# Mutating a nanobody against Cmr5

The target is Cmr5, a bacterial protein associated with type III-B CRISPR systems. The site is largely helical, with adjoining loops, and mixes charged, polar and hydrophobic side chains.

Target sequence: MIAGLEQGRARYAYDCARQGKELQASKEYKSYAKKIPTLIKTNGLGATVAFIAAKKKDDPNKKEYAYKLIYDQLTQWLVARGLVARGKELVDAIISLDSFSYRMVTVEVLALFKWVSRFAEGLIEGVADD

Starting nanobody (VHH): QVKLEESGGGSVQTGGSLRLTCAASGRTLSTLAVGWFRQAPGKEREFVSGINPLGDPMGYADSVKGRFTISRDNAKNTVDLQMNSLKPEDTAIYYCAAAYVNLKSWKPDYLNYWGQGTQVTVSS

Predicted structure:
């Protein structure tokens, strides 16, 4: 049996937004998640992921932890979909893709973050940054 | 929210073995970075071992390398620490802790959730 694509993009996106809501940097998560589609459309997937990788911080008390969470949420989803290899840095995986795979991953990330941004807008309380 | 609960602690003689188990309620552990930390009386909490969900290498403190093994069981939704060849200096309260992200550095500050701890006592 060929492993099928996991259904439930919207469910995964909801879980992502719930995690973002729990952050000290929850407002930053909401803001960053809403900008991802535009960054991809303007600069491409690879440049967007490289930007996130350069900004992310492991310390949950930093605003840039929101980028770390987004980076790992992207990695986990793309691995679950069989679109990137487990255990490889996401940036390295993205830049290694052939043209067809790169386009498929781009479409998938855009589709995912359409949901993530909608759920983050609905779930994360406080003053909206937009 | 994640609630973590440790089990499997107790007393054992030097050279013995114990298996600690970390279970979570409300969320699966398979998507979390999970680490074991310990704190002996009068000392700071120190990293023992950790496992990431995204395929990064398992981590071990030098003092436990070769004696302790961390493992994940998705079917039981647990992360275990198998502790072999126990020594009196392994006596401590052992804590399970978790984070939503892959960890390169296992600093206590980087963990989002902590269990209550379980006592391990190794007698001579």
């Amino acid at each position: 049996m060929i492993a099928g694509l996991e259904q439930g993009r919207a469910r995964y996106a909801y879980d992502c937004a719930r995690q973002g809501k729990e952050l000290q940097a929850s407002k930053e998560y909401k803001s960053y998640a809403k900008k991802i589609p535009t960054l991809i459309k303007t600069n491409g997937l690879g440049a967007t992921v490289a930007f996130i990788a350069a900004k992310k911080k492991d310390d949950p008390n930093k605003k840039e932890y929101a980028y770390k969470l987004i980076y790992d949420q992207l990695t986990q989803w793309l691995v679950a979909r069989g679109l990137v290899a487990r255990g490889k840095e996401l940036v390295d995986a993205i830049i290694s893709l052939d043209s067809f795979s790169y386009r498929m991953v781009t479409v998938e990330v855009l589709a995912l973050f359409k949901w993530v941004s909608r759920f983050a807008e609905g779930l994360i309380e406080g003053v909206a940054d937009d | 929210q994640v609630k973590l609960e440790e089990s499997g602690g107790g007393s054992v003689q030097t050279g013995g073995s114990l298996r600690l188990t970390c279970a979570a309620s409300g969320r699966t552990l398979s998507t979390l970075a999970v680490g074991w930390f310990r704190q002996a009386p009068g000392k700071e909490r120190e990293f023992v071992s950790g496992i990431n969900p995204l395929g990064d290498p398992m981590g071990y403190a030098d003092s436990v390398k070769g004696r302790f093994t961390i493992s994940r069981d998705n079917a039981k939704n647990t992360v275990d620490l198998q502790m072999n060849s126990l020594k009196p200096e392994d006596t401590a309260i052992y804590y399970c802790a978790a984070a939503y992200v892959n960890l390169k550095s296992w600093k206590p500050d980087y963990l989002n959730y902590w269990g209550q701890g379980t006592q391990v006592t190794v007698s001579s």

Every structure and outcome here comes from computation; nothing is measured. Residues are numbered sequentially along each chain, not by an antibody scheme. All mutations are in the binder, and each round is compared with the parent, the best design so far.

## Round 1: L54F and S105E

The L54F/S105E variant gains predicted affinity and becomes the parent. In CDR2, L54 lies against the target's T75 and Q76, with a backbone hydrogen bond to G87. F54 covers Q76, V79 and R86, and its backbone bonds to R86 instead. The binder's T31 also gains a backbone bond to Q76. Position 105 makes no lasting contact either way, so the larger ring is the likelier, though unproven, cause.

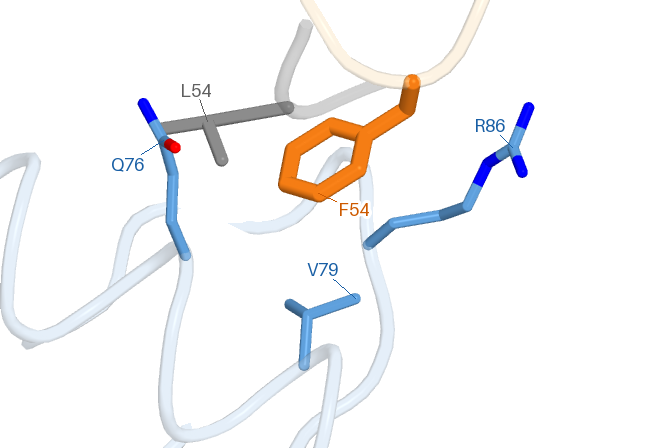
L54F by target Q76, V79 and R86, with the old binder laid onto the new pose (old side chain gray, new orange, target residues blue). These views use one predicted model apiece and draw its polar contacts as dashes; a bond that most other predictions lack is treated as absent in the text.

## Round 2: Y110F and Y113I

Built from the parent, Y110F/Y113I is predicted to be neither stronger nor weaker, and is not kept. In CDR3, F110 rests on the target's D58–P60 loop just as tyrosine does, while I113 gives up a hydrogen bond to target E22. Neither tyrosine hydroxyl appears essential.

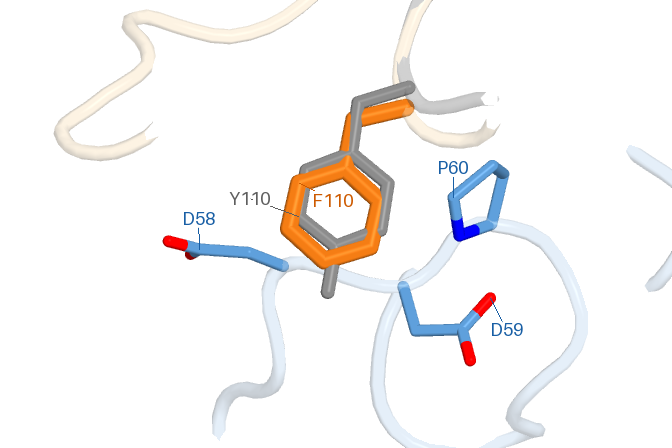
Y110F beside target D58, D59 and P60.

## Round 3: L32Y and D109S

With L32Y and D109S, the binder is expected to bind more readily, and both carry forward. Y32 in CDR1 now grazes target Q19, and the binder's R27 settles against target R18. Position 109 only brushes target P60, before and after. Removing a negative charge near that acidic loop may help, but these light contacts explain little.

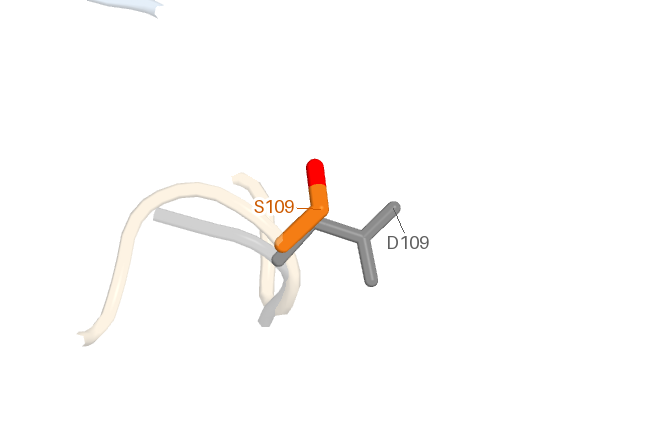
D109S, with no target residue near enough to draw.

## Round 4: P53S, A99S and Y100L

Together, P53S, A99S and Y100L boost modelled binding, giving a new parent. Where proline leans on target Q76, S53 hydrogen-bonds to it, although the binder's T31 loses its backbone bond there. S99 lightly touches target Y65. L100 keeps only Q19 from tyrosine's contacts with target Q19, E22 and L23, and forfeits the hydrogen bond to E22. A smaller footprint can thus accompany a better prediction, though no single mutation can take the credit.

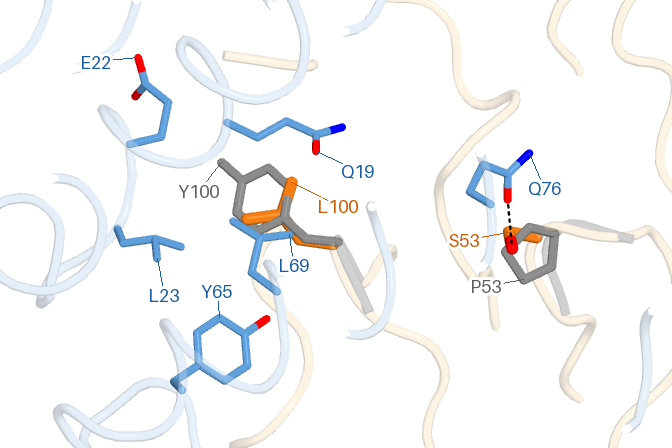
Y100L and P53S among target Q19, E22, L23, Y65, L69 and Q76.

## Round 5: R27K, V101N and N102V

Introducing R27K, V101N and N102V sharply lowers predicted affinity, so the parent stays. The variant has no reliable placement, leaving only the parent's contacts to reason from. There, R27 forms a salt bridge with target E22, V101 nestles among Y65, K68 and L69, and N102's backbone bonds to K68 and D72. A polar asparagine may suit valine's greasy niche poorly.

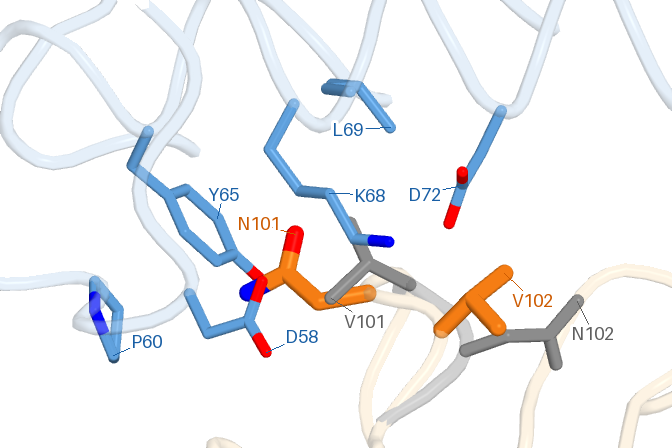
V101N and N102V laid onto the parent's pose, near target D58, P60, Y65, K68, L69 and D72.

## Round 6: S30M, L100I and K104P

The S30M/L100I/K104P variant loses much predicted affinity and is dropped. M30 abandons serine's faint touch on target Q76, and I100 shifts from Q19 to Y65 and L69. P104 meets target D58 and removes a positive charge near K56. That relief looks useful, but proline and branched isoleucine both restrict the backbone and may strain CDR3.

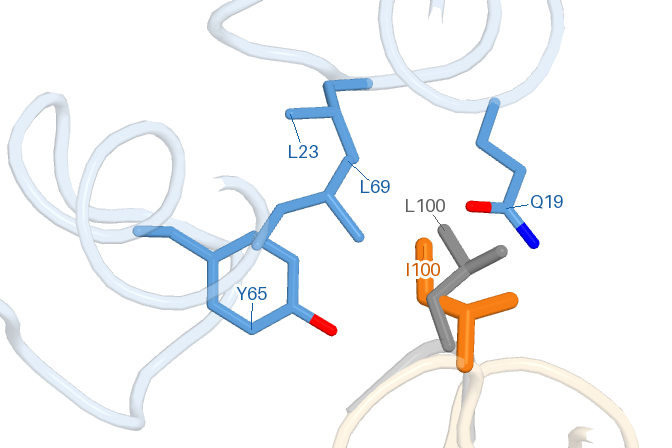
L100I with target Q19, L23, Y65 and L69.

## Round 7: F54L and N102S

Against the parent, F54L/N102S is the weaker binder in the model and is set aside. F54 spans the target's T75, Q76, V79 and R86 in the parent, whereas leucine retains only R86. S102 keeps the backbone bonds to K68 and D72 and adds further hydrogen bonds to both. As in round 1, the evidence points toward the aromatic ring at 54.

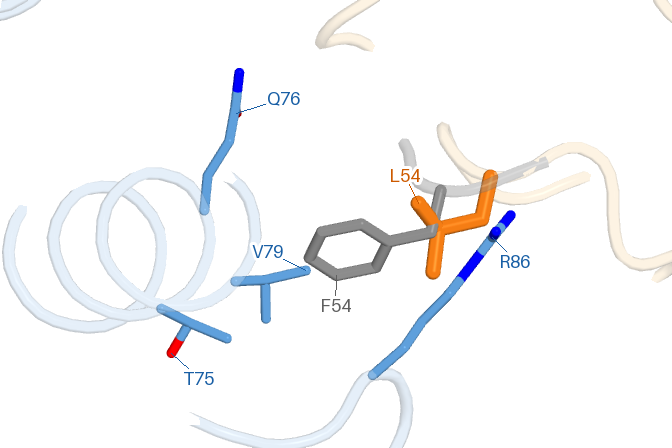
F54L with target T75, Q76, V79 and R86.

## Round 8: T31L and N102D

Carrying T31L and N102D, the binder is predicted to bind about as before, and the parent stands. L31 trades threonine's hydrogen bond to target Q19 and its packing against Q76 for a backbone bond to Q76. D102 brings a negative charge close to target D72 yet preserves the backbone bonds, which may be why it is tolerated.

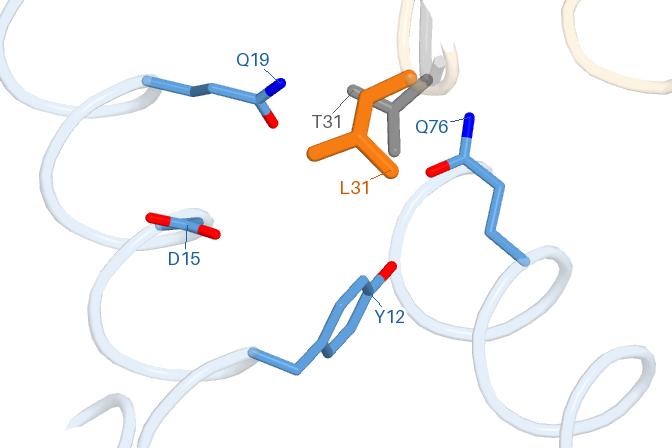
T31L with target Y12, D15, Q19 and Q76.

## Round 9: S99W and V101L

S99W with V101L greatly reduces computed binding and is rejected. No trustworthy pose emerges. In the parent, S99 just reaches target Y65 and V101 fits against Y65, K68 and L69, so enlarging both probably crowds this spot.

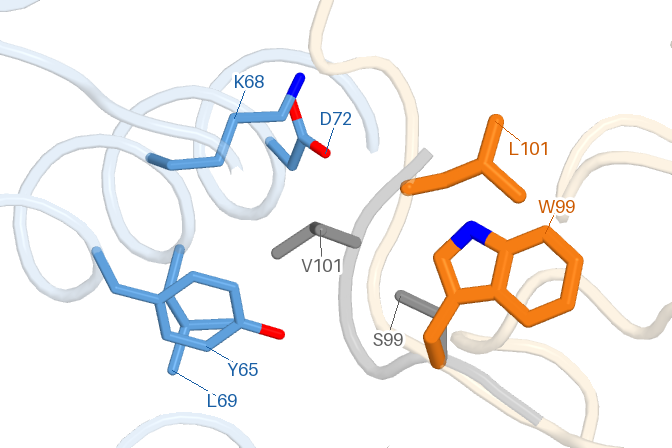
V101L and S99W laid onto the parent's pose, by target Y65, K68, L69 and D72.

## Round 10: D56L, L100F and Y110H

Introducing D56L, L100F and Y110H lowers predicted affinity, and none is kept. F100 extends from target Q19 to E22 and L23, H110 stays on the D58–P60 loop, and the binder's L103 presses against D58. However, L56 in CDR2 cannot replace aspartate's salt bridge to target R86, and only skims R86 and G87. That loss may outweigh the added packing.

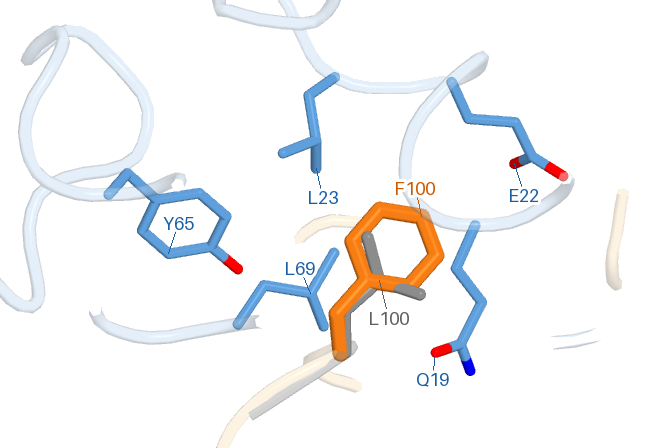
L100F with target Q19, E22, L23, Y65 and L69.

## Round 11: D56E and N112F

The D56E/N112F variant suffers a large drop in predicted affinity and is discarded. It cannot be placed with confidence. In the parent, D56 pairs with target R86 and N112 hydrogen-bonds to Y65. Glutamate keeps the charge but changes its reach, while phenylalanine adds bulk and cannot make that hydrogen bond.

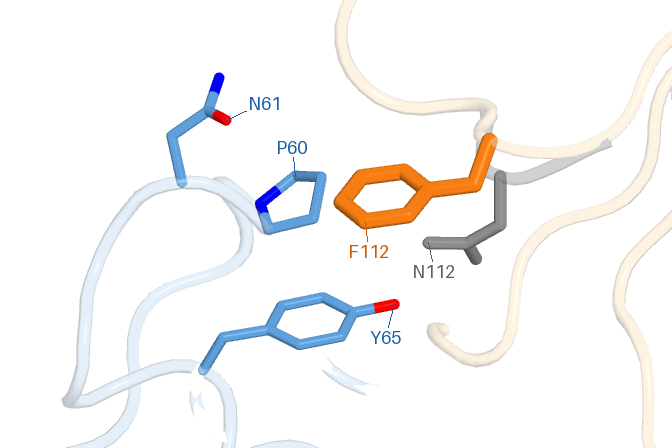
N112F laid onto the parent's pose, near target P60, N61 and Y65.

## Round 12: D56Y, L103S and Y110R

D56Y/L103S/Y110R is modelled as a far weaker binder than the parent, which remains. Y56 lies against target R86 without a salt bridge, and the binder's F54 loses its packing there. S103 turns a light touch on target D58 into a hydrogen bond. R110 contacts only D58, leaving D59 and P60, so opposite charge seems no ready substitute for a ring.

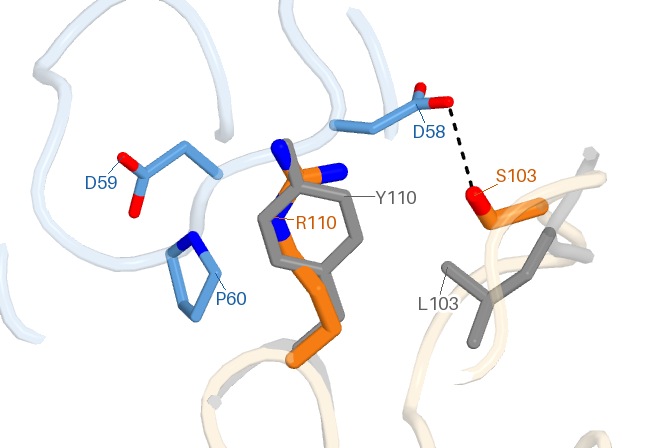
Y110R and L103S with target D58, D59 and P60.

## Round 13: S99N and Y110T

With S99N and Y110T, the binder is predicted to bind much less readily, and neither is adopted. N99 gains a hydrogen bond to target Y65, but T110 loses hold of the D58–P60 loop altogether. Threonine is probably too short to cover it.

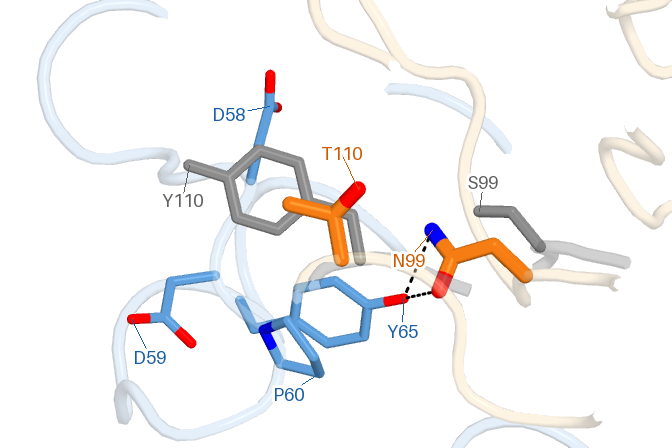
Y110T and S99N with target D58, D59, P60 and Y65.

## Round 14: S53A, L100R and V101T

S53A, L100R and V101T cut modelled binding steeply and are left behind. A53 cannot make serine's hydrogen bond to target Q76. R100 leaves Q19 for L23 and a salt bridge with E22. T101 keeps valine's neighbours and adds D72, but brings a hydroxyl into a largely nonpolar niche. The binder's N112 also loses its bond to target Y65. The new salt bridge does not appear to repay these costs.

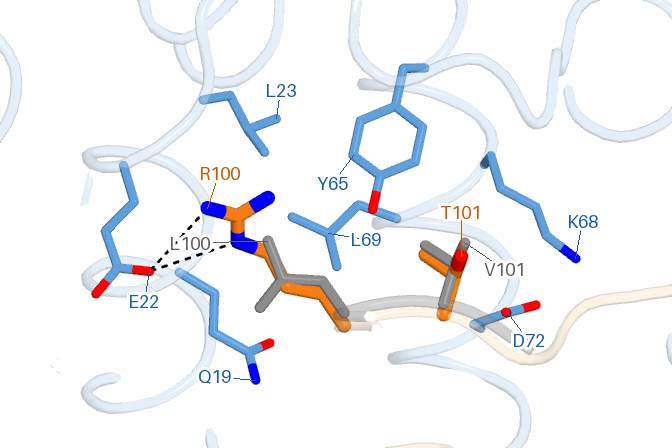
V101T and L100R with target Q19, E22, L23, Y65, K68, L69 and D72.

## Round 15: S53R and Y110F

Introducing S53R and Y110F greatly lowers predicted affinity, so the parent holds. The binder adopts a different pose: R53 ends up by target P60, away from Q76, and F110 moves from the D58–P60 loop to D15, R18 and Q19. Since Y110F is tolerated in round 2, the bulky arginine is the likelier culprit.

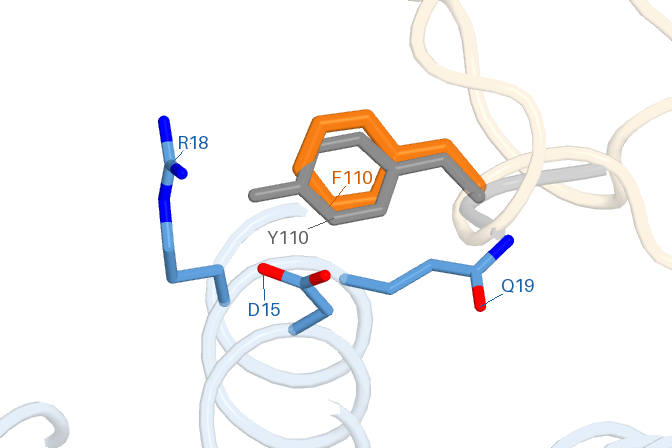
Y110F by target D15, R18 and Q19, with the old binder laid onto the new pose.

## Round 16: D56E and N102R

The D56E/N102R variant loses predicted affinity and is not retained. R102 preserves the backbone bonds to target K68 and D72 and leans on D72. E56 hardly reaches target R86 and forms no salt bridge, suggesting that aspartate's length matters as well as its charge.

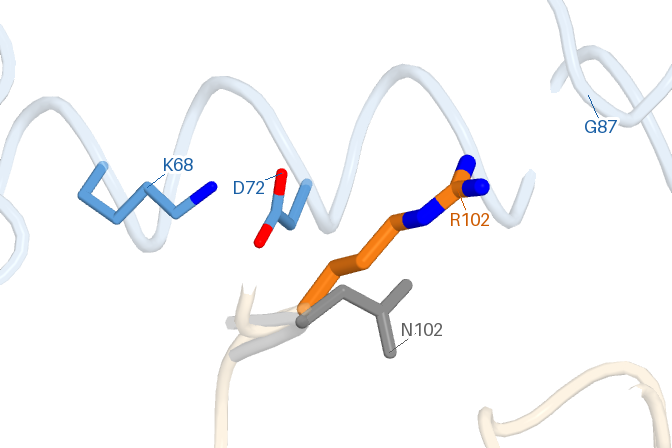
N102R with target K68, D72 and G87.

## Round 17: Y32S and L103N

Y32S/L103N is predicted to be much weaker than the parent and goes no further. The binder loses light contacts from Y32 to target Q19 and from L103 to D58, while its S30 gains a backbone bond to Q76. These changes do not explain so large a fall; the original side chains may support the loops' shapes.

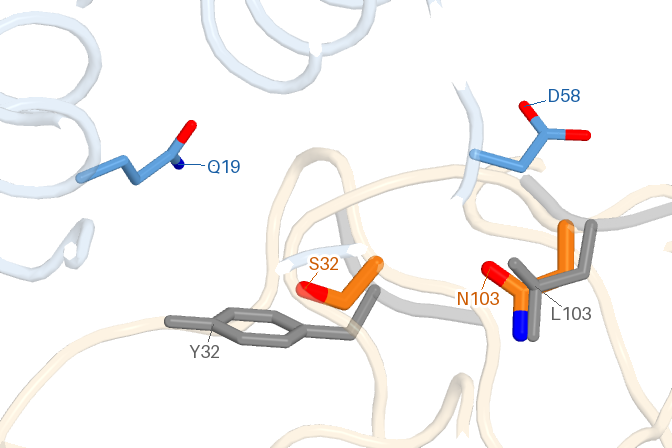
Y32S and L103N with target Q19 and D58.

## Round 18: T31D and Y113E

With T31D and Y113E, the binder is expected to bind far less readily, and the parent is unchanged. The model finds no dependable pose. In the parent, T31 sits between target Q19 and Q76, and Y113 grazes E22. Aspartate may be costly to bury, and glutamate could repel E22.

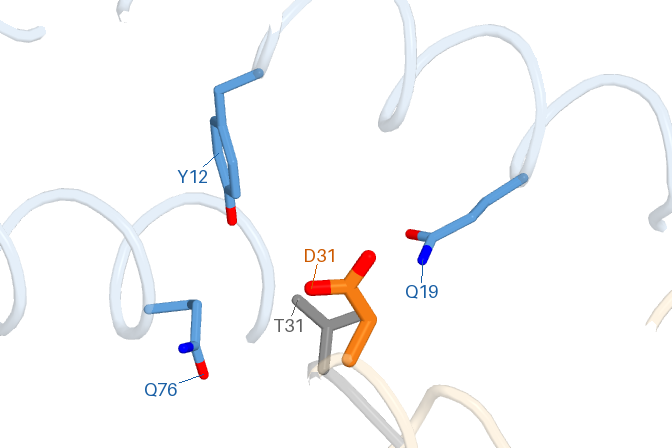
T31D laid onto the parent's pose, near target Y12, Q19 and Q76.

## The final design

The best design is the one from round 4, carrying L32Y, P53S, L54F, A99S, Y100L, S105E and D109S. It is predicted to bind far better than the start, with a confidently modelled interface.

Final sequence: QVKLEESGGGSVQTGGSLRLTCAASGRTLSTYAVGWFRQAPGKEREFVSGINSFGDPMGYADSVKGRFTISRDNAKNTVDLQMNSLKPEDTAIYYCAASLVNLKEWKPSYLNYWGQGTQVTVSS

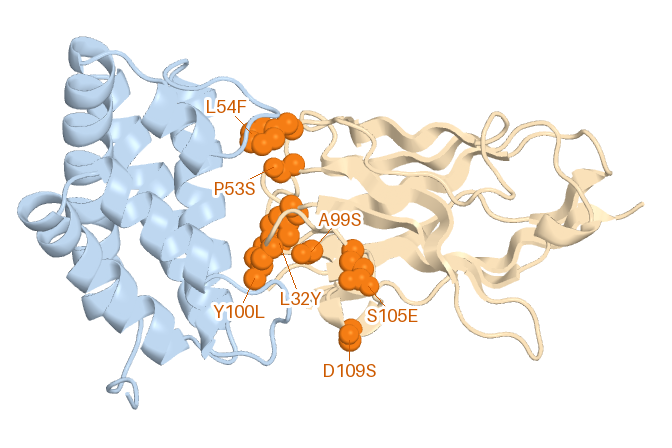
The final complex, with the target pale blue, the binder pale orange and side chains that differ from the start as orange spheres.

## What the predictions favor

Mutations always come in groups here, so these preferences are inferences. In CDR2, the predictions favor a small hydrogen-bonding serine at 53 for target Q76, an aromatic ring at 54 across T75, Q76, V79 and R86, and aspartate at 56 to pair with R86.

In CDR3, they favor leucine at 100 against target Q19, compact valine at 101 against Y65, K68 and L69, and tyrosine or phenylalanine at 110 over the D58–P60 loop. Position 102 grips K68 and D72 through its backbone and accepts asparagine or aspartate, while N112 bonds to Y65. In CDR1, R27 pairs with target E22, T31 bridges Q19 and Q76 but can give way to leucine, and Y32 seems worth keeping.

The predictions argue against bulk at 53 and 99, larger or more polar residues at 101, replacing D56 even with glutamate, losing the ring at 110, and acids at 31 and 113 together. An added hydrogen bond or salt bridge seems worth little if these contacts are given up along the way.